# Tuning a minibinder against a Toprim domain protein

The target was a Toprim domain-containing protein from Bacteroidales, and the sequence used may represent a single domain. Its binding site combined a largely hydrophobic central helix, a helix near the C-terminus, a short strand and neighboring loops.

Target sequence: MSFKGCIAPKAVTTIKRGADRLQIFEGFMDFLSWQTLNPSSTCDAIVLNSLALLPRIKEQIAGYREVESFLDNDDAGHKSFAVLKQMLPQIVDGAVRYREHKDLNEWLVAQSQLKCKQPLLPTTKRGIRR

The binder, a 91-residue miniprotein, initially met this site mainly through its fourth strand and first helix.

Starting binder sequence: MTTYTLDLSDGYRLEMIVKPKKDDYADAEIRYIDPKGESSSLTFNILKKNLTEKMVRNILKDALIFFSDNVGHSDRNEISIDDMKIIKTEQ

This is the structural model for those sequences.
């Protein structure tokens, strides 16, 4: 045996970097792609791995100054963001960056086809580029 | 094609396989291989130009946490790979 394809996630994945800002991703592949777009970003991260695990992060997300989610732009992702919003009314919807695409990976592929650099992550300091 | 291999102390192995695409982009696959040779994997798209040695190590570190939580032993997400050798192979 060698390759088994996709795995069945059993837990959320938490990446702690000592930050007071948190980013929530639907899949680990989205998180990994995001890392190569923003190599100097220093946010903590939670990867849900399954939207069914969403209830497990309620206590964890409450401790951050700023929380932004990067869920898929499908019905399940939208419903899950609504649940996150109930848990944390101040949560920011990061999926607006790729509203024309199903997910971060699709958006990344589209950026390469346009031969454009990925835009900076919109935050409370939107528009600052260096 | 570039492969980054990290042998863990307990017979497990991580492999990151990078297949260049147009311009600065690539397809990446990370495989988590147990001592019996059975594997789990993730596939994703990356911006290759930002894929430094430090970034590869950070990606593998984060992937180890993910695989430990979702495939194998949860106590592995505290394993430090900072001083482990990553072997780079070109094909």
């Amino acid at each position: 045996m060698s390759f088994k394809g996709c795995i069945a996630p059993k837990a959320v994945t938490t990446i702690k970097r000592g930050a007071d800002r948190l980013q929530i991703f639907e899949g680990f592949m989205d998180f990994l792609s995001w890392q190569t777009l923003n190599p100097s970003s220093t946010c903590d991260a939670i990867v849900l791995n399954s939207l069914a695990l969403l209830p497990r992060i309620k206590e964890q997300i409450a401790g951050y100054r700023e929380v932004e989610s990067f869920l898929d732009n499908d019905d399940a992702g939208h419903k899950s963001f609504a649940v996150l919003k109930q848990m944390l009314p101040q949560i920011v919807d990061g999926a607006v960056r790729y509203r024309e695409h199903k997910d971060l990976n699709e958006w990344l592929v589209a950026q390469s086809q346009l031969k454009c650099k990925q835009p900076l992550l919109p935050t409370t300091k939107r528009g600052i580029r260096r | 094609m570039t492969t980054y291999t990290l042998d863990l102390s307990d017979g497990y192995r991580l492999e990151m396989i990078v297949k260049p695409k147009k311009d600065d982009y690539a397809d990446a696959e990370i495989r988590y291989i147990d001592p019996k040779g059975e594997s789990s994997s993730l596939t994703f798209n990356i911006l290759k130009k930002n894929l430094t040695e430090k970034m590869v190590r950070n990606i593998l570190k984060d992937a180890l946490i993910f695989f430990s939580d979702n495939v194998g032993h949860s106590d592995r997400n505290e394993i430090s790979i900072d001083d482990m050798k990553i072997i780079k192979t070109e094909q």

All structures and binding effects here were computed rather than measured, and may be mistaken. Each variant was built on the best design so far, called the baseline.

## The binder's first helix and its surroundings

The first variant combined K49H, in a loop without steady target contact, and I65Y, at a helix position resting against target I15. We'd expect its binding to be weaker than the baseline's. No reliable pose emerged, and it was dropped. Tyrosine may have been too bulky beside I15, but neither mutation was tested alone.

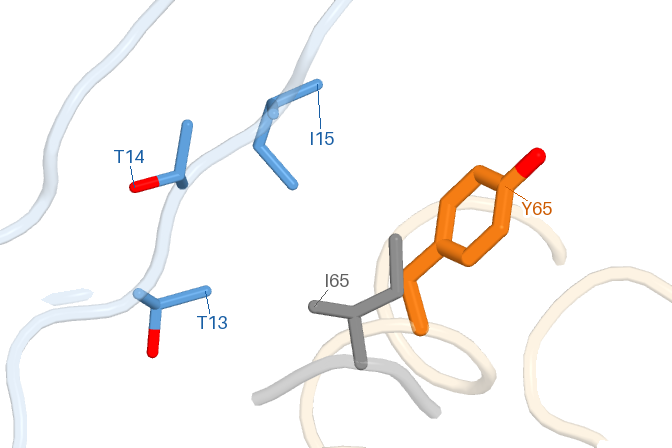
Binder mutation I65Y near target T13, T14 and I15, with the old side chain gray, the new one orange and target residues blue. The close-ups each come from a single predicted structure, whose polar contacts are dashed; the text counts only contacts that most of the models share.

Next came K49E, M55V and G72P. Of the original residues, only M55 made steady contact, with target Q35 and P39. Modeling suggested that the binder lost much of its affinity, and the baseline stayed. The complex could not be placed confidently. Valine's shorter reach and poorer fit in helices offered one possible cause, though the loop mutations could also have contributed.

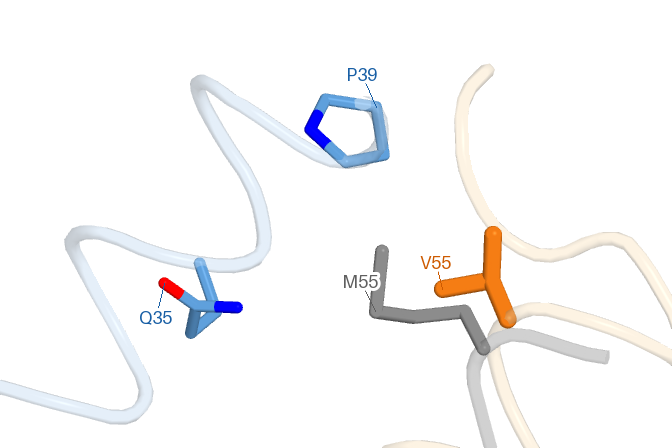
Binder mutation M55V beside target Q35 and P39.

I30V and I59L altered two isoleucines that grazed target L32, the latter also brushing T36. The predicted effect was about neutral, and neither was kept. V30 had no steady contact, while L59 settled against target L32 and Q35, and binder M55 reached T36. Extra contacts did not guarantee a better design.

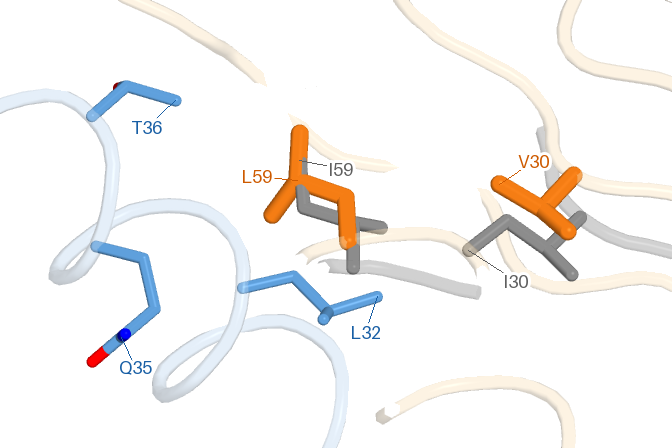
Binder mutations I59L and I30V with target L32, Q35 and T36.

## Along the fourth strand

N45A shortened a binder residue whose backbone hydrogen-bonded to target S33. Predicted binding was enhanced, and this became the baseline. In a shifted pose, the A45 backbone bonded to both S33 and N105, and binder D62 gained a hydrogen bond to target Q35. Backbone bonds need no polar side chain, and trimming this one may have let the strand sit better.

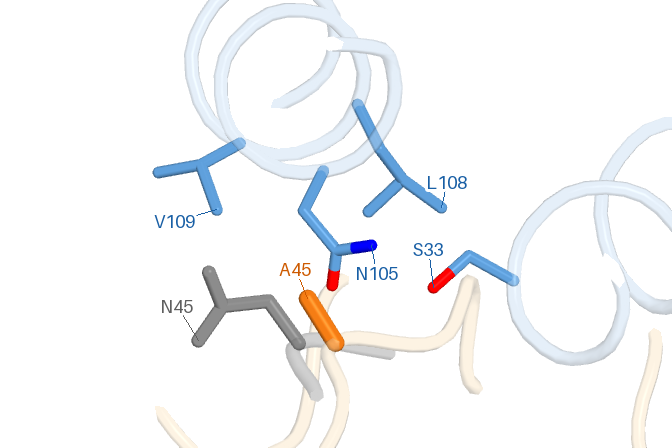
Binder mutation N45A among target S33, N105, L108 and V109.

S40L replaced a serine that only skimmed target K4. For this variant, we'd expect binding on par with the baseline's, and serine stayed. Leucine found no steady partner, so its added hydrophobic surface probably went unused.

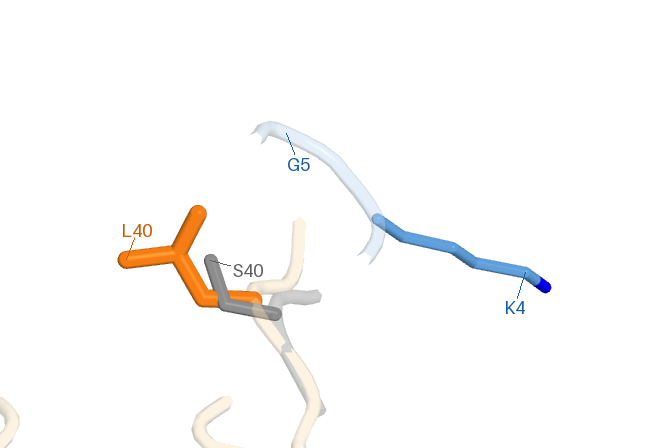
Binder mutation S40L near target K4 and G5.

I46A cut back a side chain lying against target T36. Modeling suggested that the binder gained affinity, and the mutation was carried forward. Alanine still touched T36 as the pose shifted. Binder I59 now met target L32, while D62 gave up its bond to Q35. A small residue here plausibly let the surrounding surfaces fit more closely.

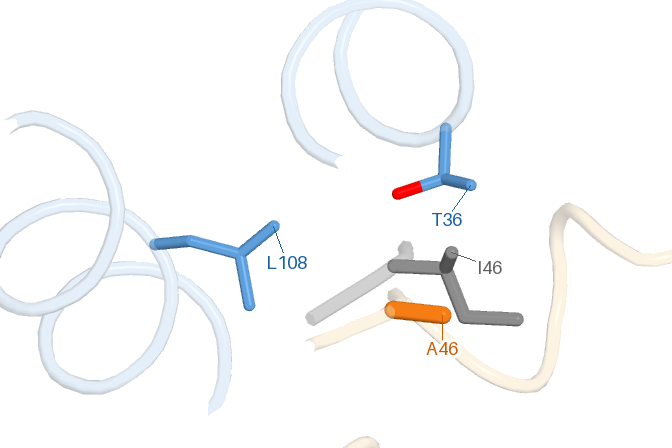
Binder mutation I46A with target T36 and L108.

## The hydrophobic center and its rim

F44M, I65F and F66M were introduced together. Binder F44 had contacted target M29 and L32, I65 had met I15, and F66 had leaned on F28 and N49. The computed effect was strongly unfavorable, and the variant was discarded. With no trustworthy pose, the cause remained uncertain. Flexible methionines may have replaced the flat rings poorly, or F65 may have crowded its neighbors.

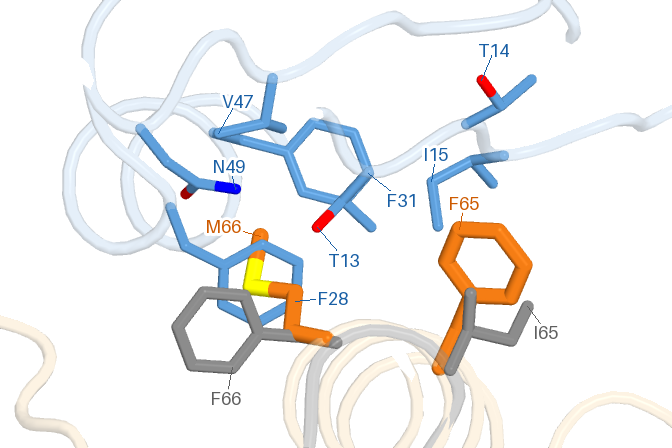
Binder mutations F66M and I65F, overlaid on the baseline pose, near target residues including I15, F28, F31 and N49.

S40N revisited the binder serine, which now lightly touched target F3. Predicted binding was preserved, and the baseline stood. Like leucine, asparagine made no lasting contact, suggesting that this side chain mattered little.

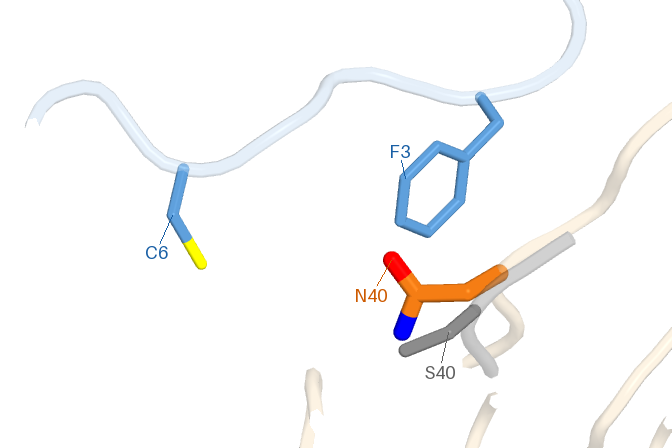
Binder mutation S40N near target F3 and C6.

Y25W enlarged a ring resting on target V109, while D62F replaced an aspartate that touched I15 and F31 and formed a salt bridge with R17. We'd expect far weaker binding from this pair, which was rejected. W25 contacted target L108 and hydrogen-bonded to S112, and F62 met I15, F28 and F31. However, the salt bridge vanished, the pose moved, and binder L47 lost its hold on target T36 and S112. The added aromatic surface apparently could not repay those losses.

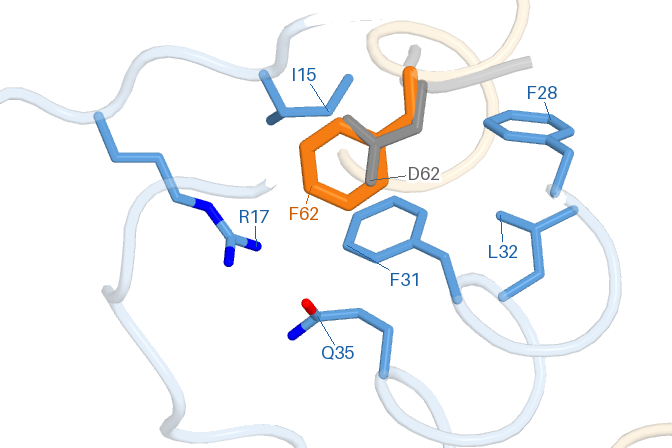
Binder mutation D62F among target I15, R17, F28, F31, L32 and Q35.

The following variant carried T43K, N70Q and M84L. Binder T43 had grazed target M29, N70 had brushed P9, K10, A11, T13 and N49, and M84 had no steady contact. Modeling suggested a large loss of affinity, so none was retained. K43 and Q70 stayed marginal, but the pose shifted, separating binder F44 from target M29 and binder L47 from T36. Peripheral mutations thus seemed able to unsettle central contacts.

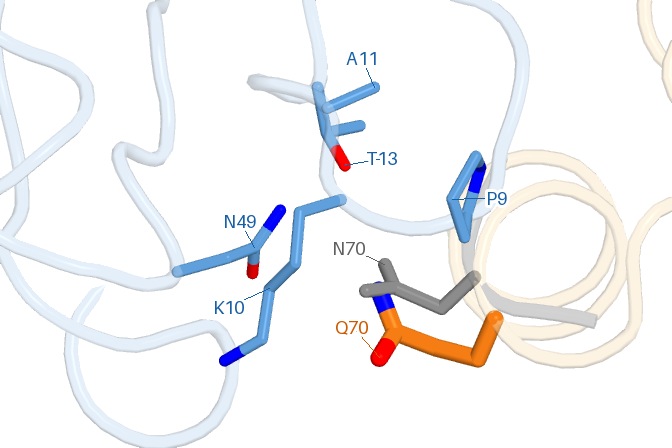
Binder mutation N70Q near target P9, K10, A11, T13 and N49.

A45N and A46I restored the starting residues beside target S33 and T36. Alongside them, L47G removed a leucine that touched T36 and S112 and bonded to T36 through its backbone. The predicted effect was highly unfavorable, leaving the baseline unchanged. No dependable pose was found. Undoing earlier gains probably hurt, and glycine may also have loosened the strand.

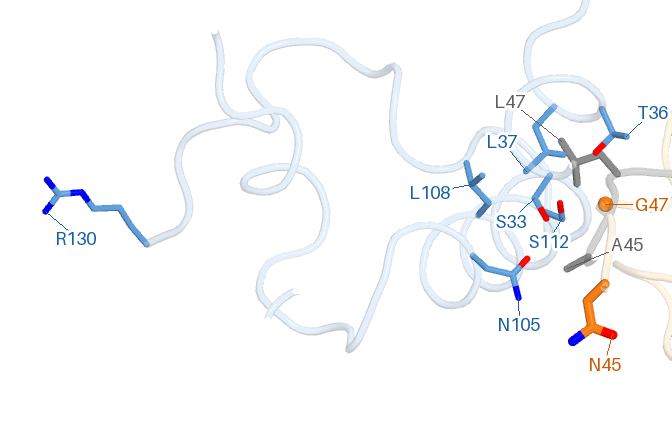
Binder mutations A45N and L47G with target residues including S33, T36, N105 and S112.

## The flanking loops and the fourth strand

D23Y changed a binder loop residue that skimmed target S112 and Q113, and S39G changed a strand residue without steady contact. Computed binding was enhanced, and both joined the baseline. Y23 lay against target Q113 and K115, while G39 formed backbone-to-backbone hydrogen bonds with S2 and K4. Binder R31 and I33 also gained contact with target F3, and binder N70 with I7. Tyrosine offered a broad surface and glycine may have eased backbone pairing, but their contributions were not separated.

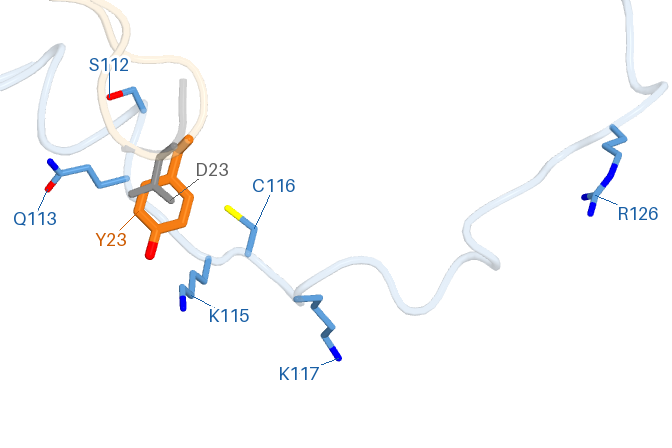
Binder mutation D23Y near target residues including S112, Q113 and K115.

A46I was then tested alone, at the alanine touching target T36. We'd expect binding to be far weaker than the baseline's, so alanine remained. Isoleucine still contacted T36, and binder N70 lost target I7, which hardly explained so large a drop. Still, swaps in both directions pointed to a preference for the smaller residue.

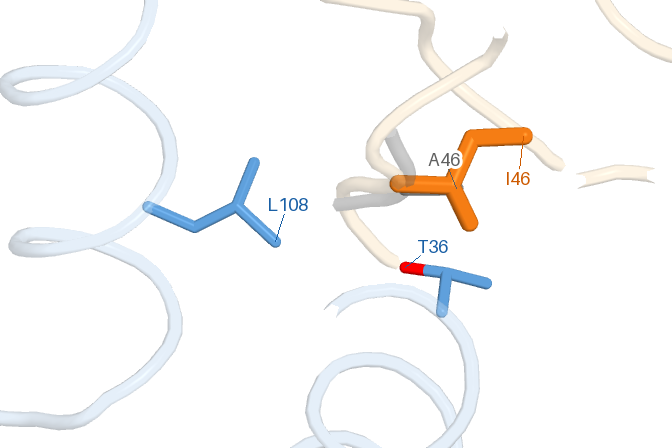
Binder mutation A46I with target T36 and L108.

H73E placed a negative charge at a binder loop position lacking steady target contact. Modeling suggested that the binder lost affinity, and histidine was kept. Glutamate found no partner either, and binder N70 again parted from target I7. The contacts gave no clear cause, though an indirect effect of charge or loop shape was possible.

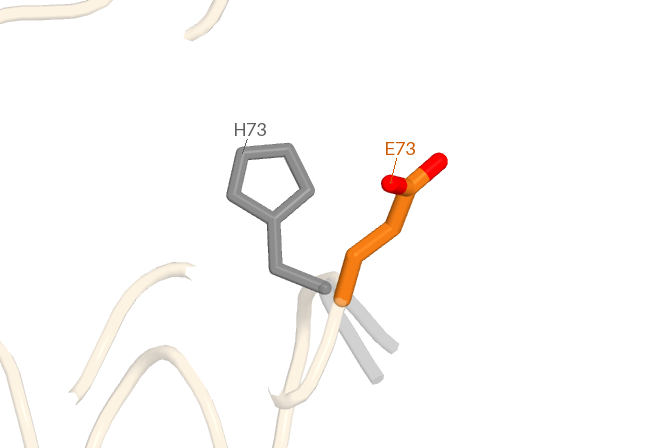
Binder mutation H73E, with no target residue near enough to draw.

D24F, S40N and G72P came together. Binder D24 had grazed target S112, S40 had grazed K4, and G72 had no steady partner. The predicted effect was favorable, and all three were adopted. F24 rested against target S112 and hydrogen-bonded to it backbone to backbone, while binder L47 lost its S112 contact. N40 only brushed the target's N-terminal loop, and P72 made no steady contact. F24 was therefore a plausible contributor, although no variant isolated it.

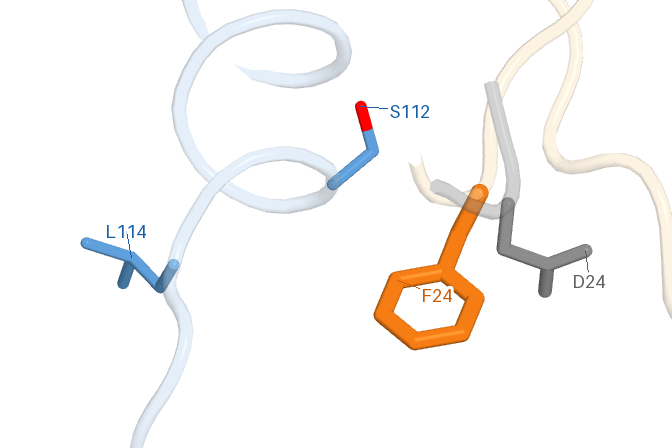
Binder mutation D24F beside target S112 and L114.

F24I replaced that ring at target S112, accompanied by K36E in a binder loop without steady contact. Predicted binding was preserved, and the baseline was retained. I24 traded S112 for target K117 and P119, while binder N40, A45 and L47 picked up C6, L108 and P119, respectively. These contacts may have offset the lost backbone bond.

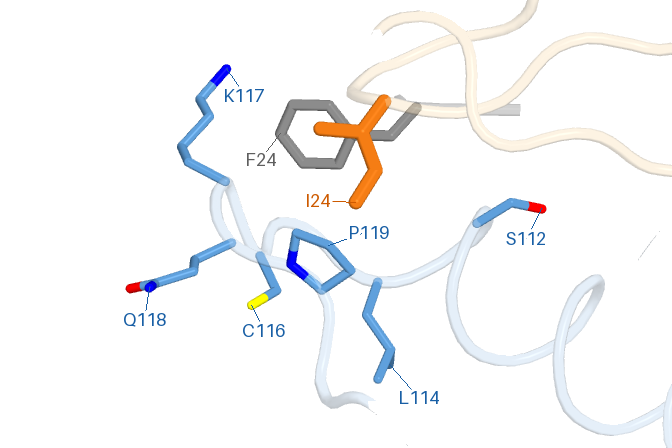
Binder mutation F24I near target residues including S112, K117 and P119.

## The interface as a whole

The best design carried D23Y, D24F, S39G, S40N, N45A, I46A and G72P. It was predicted to bind far better than the starting binder, with a confidently modeled interface.

Final binder sequence: MTTYTLDLSDGYRLEMIVKPKKYFYADAEIRYIDPKGEGNSLTFAALKKNLTEKMVRNILKDALIFFSDNVPHSDRNEISIDDMKIIKTEQ

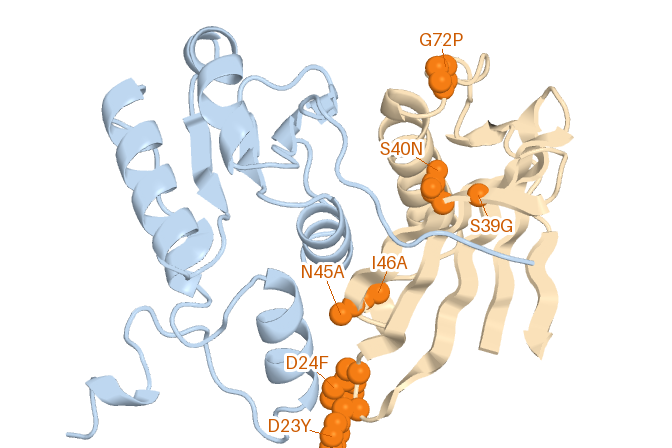
The final complex, with the target pale blue, the binder pale orange and side chains differing from the start as orange spheres.

The predictions favored a hydrophobic center on the binder: L42, F44, I59 and F66 covered target F28, M29 and L32, flanked by M55 at target Q35 and P39 and by I65 at I15. Beside it, acidic binder D62 paired with target R17. Along the fourth strand, alanines were preferred at binder positions 45 and 46, with the backbones of A45 and L47 bonding to target S33, N105 and T36.

At the edges, the models favored binder Y23 together with G39, which engaged opposite ends of the target chain. Binder position 24 accepted either phenylalanine or isoleucine, and position 40 was tolerant.

The clearest things to avoid, according to the predictions, were isoleucine at binder position 46 and glutamate at 73, each tested alone. Evidence from combined mutations also argued, less specifically, against replacing the central phenylalanines, shortening L47 or M55, putting an aromatic ring at 65, or giving up the D62 salt bridge.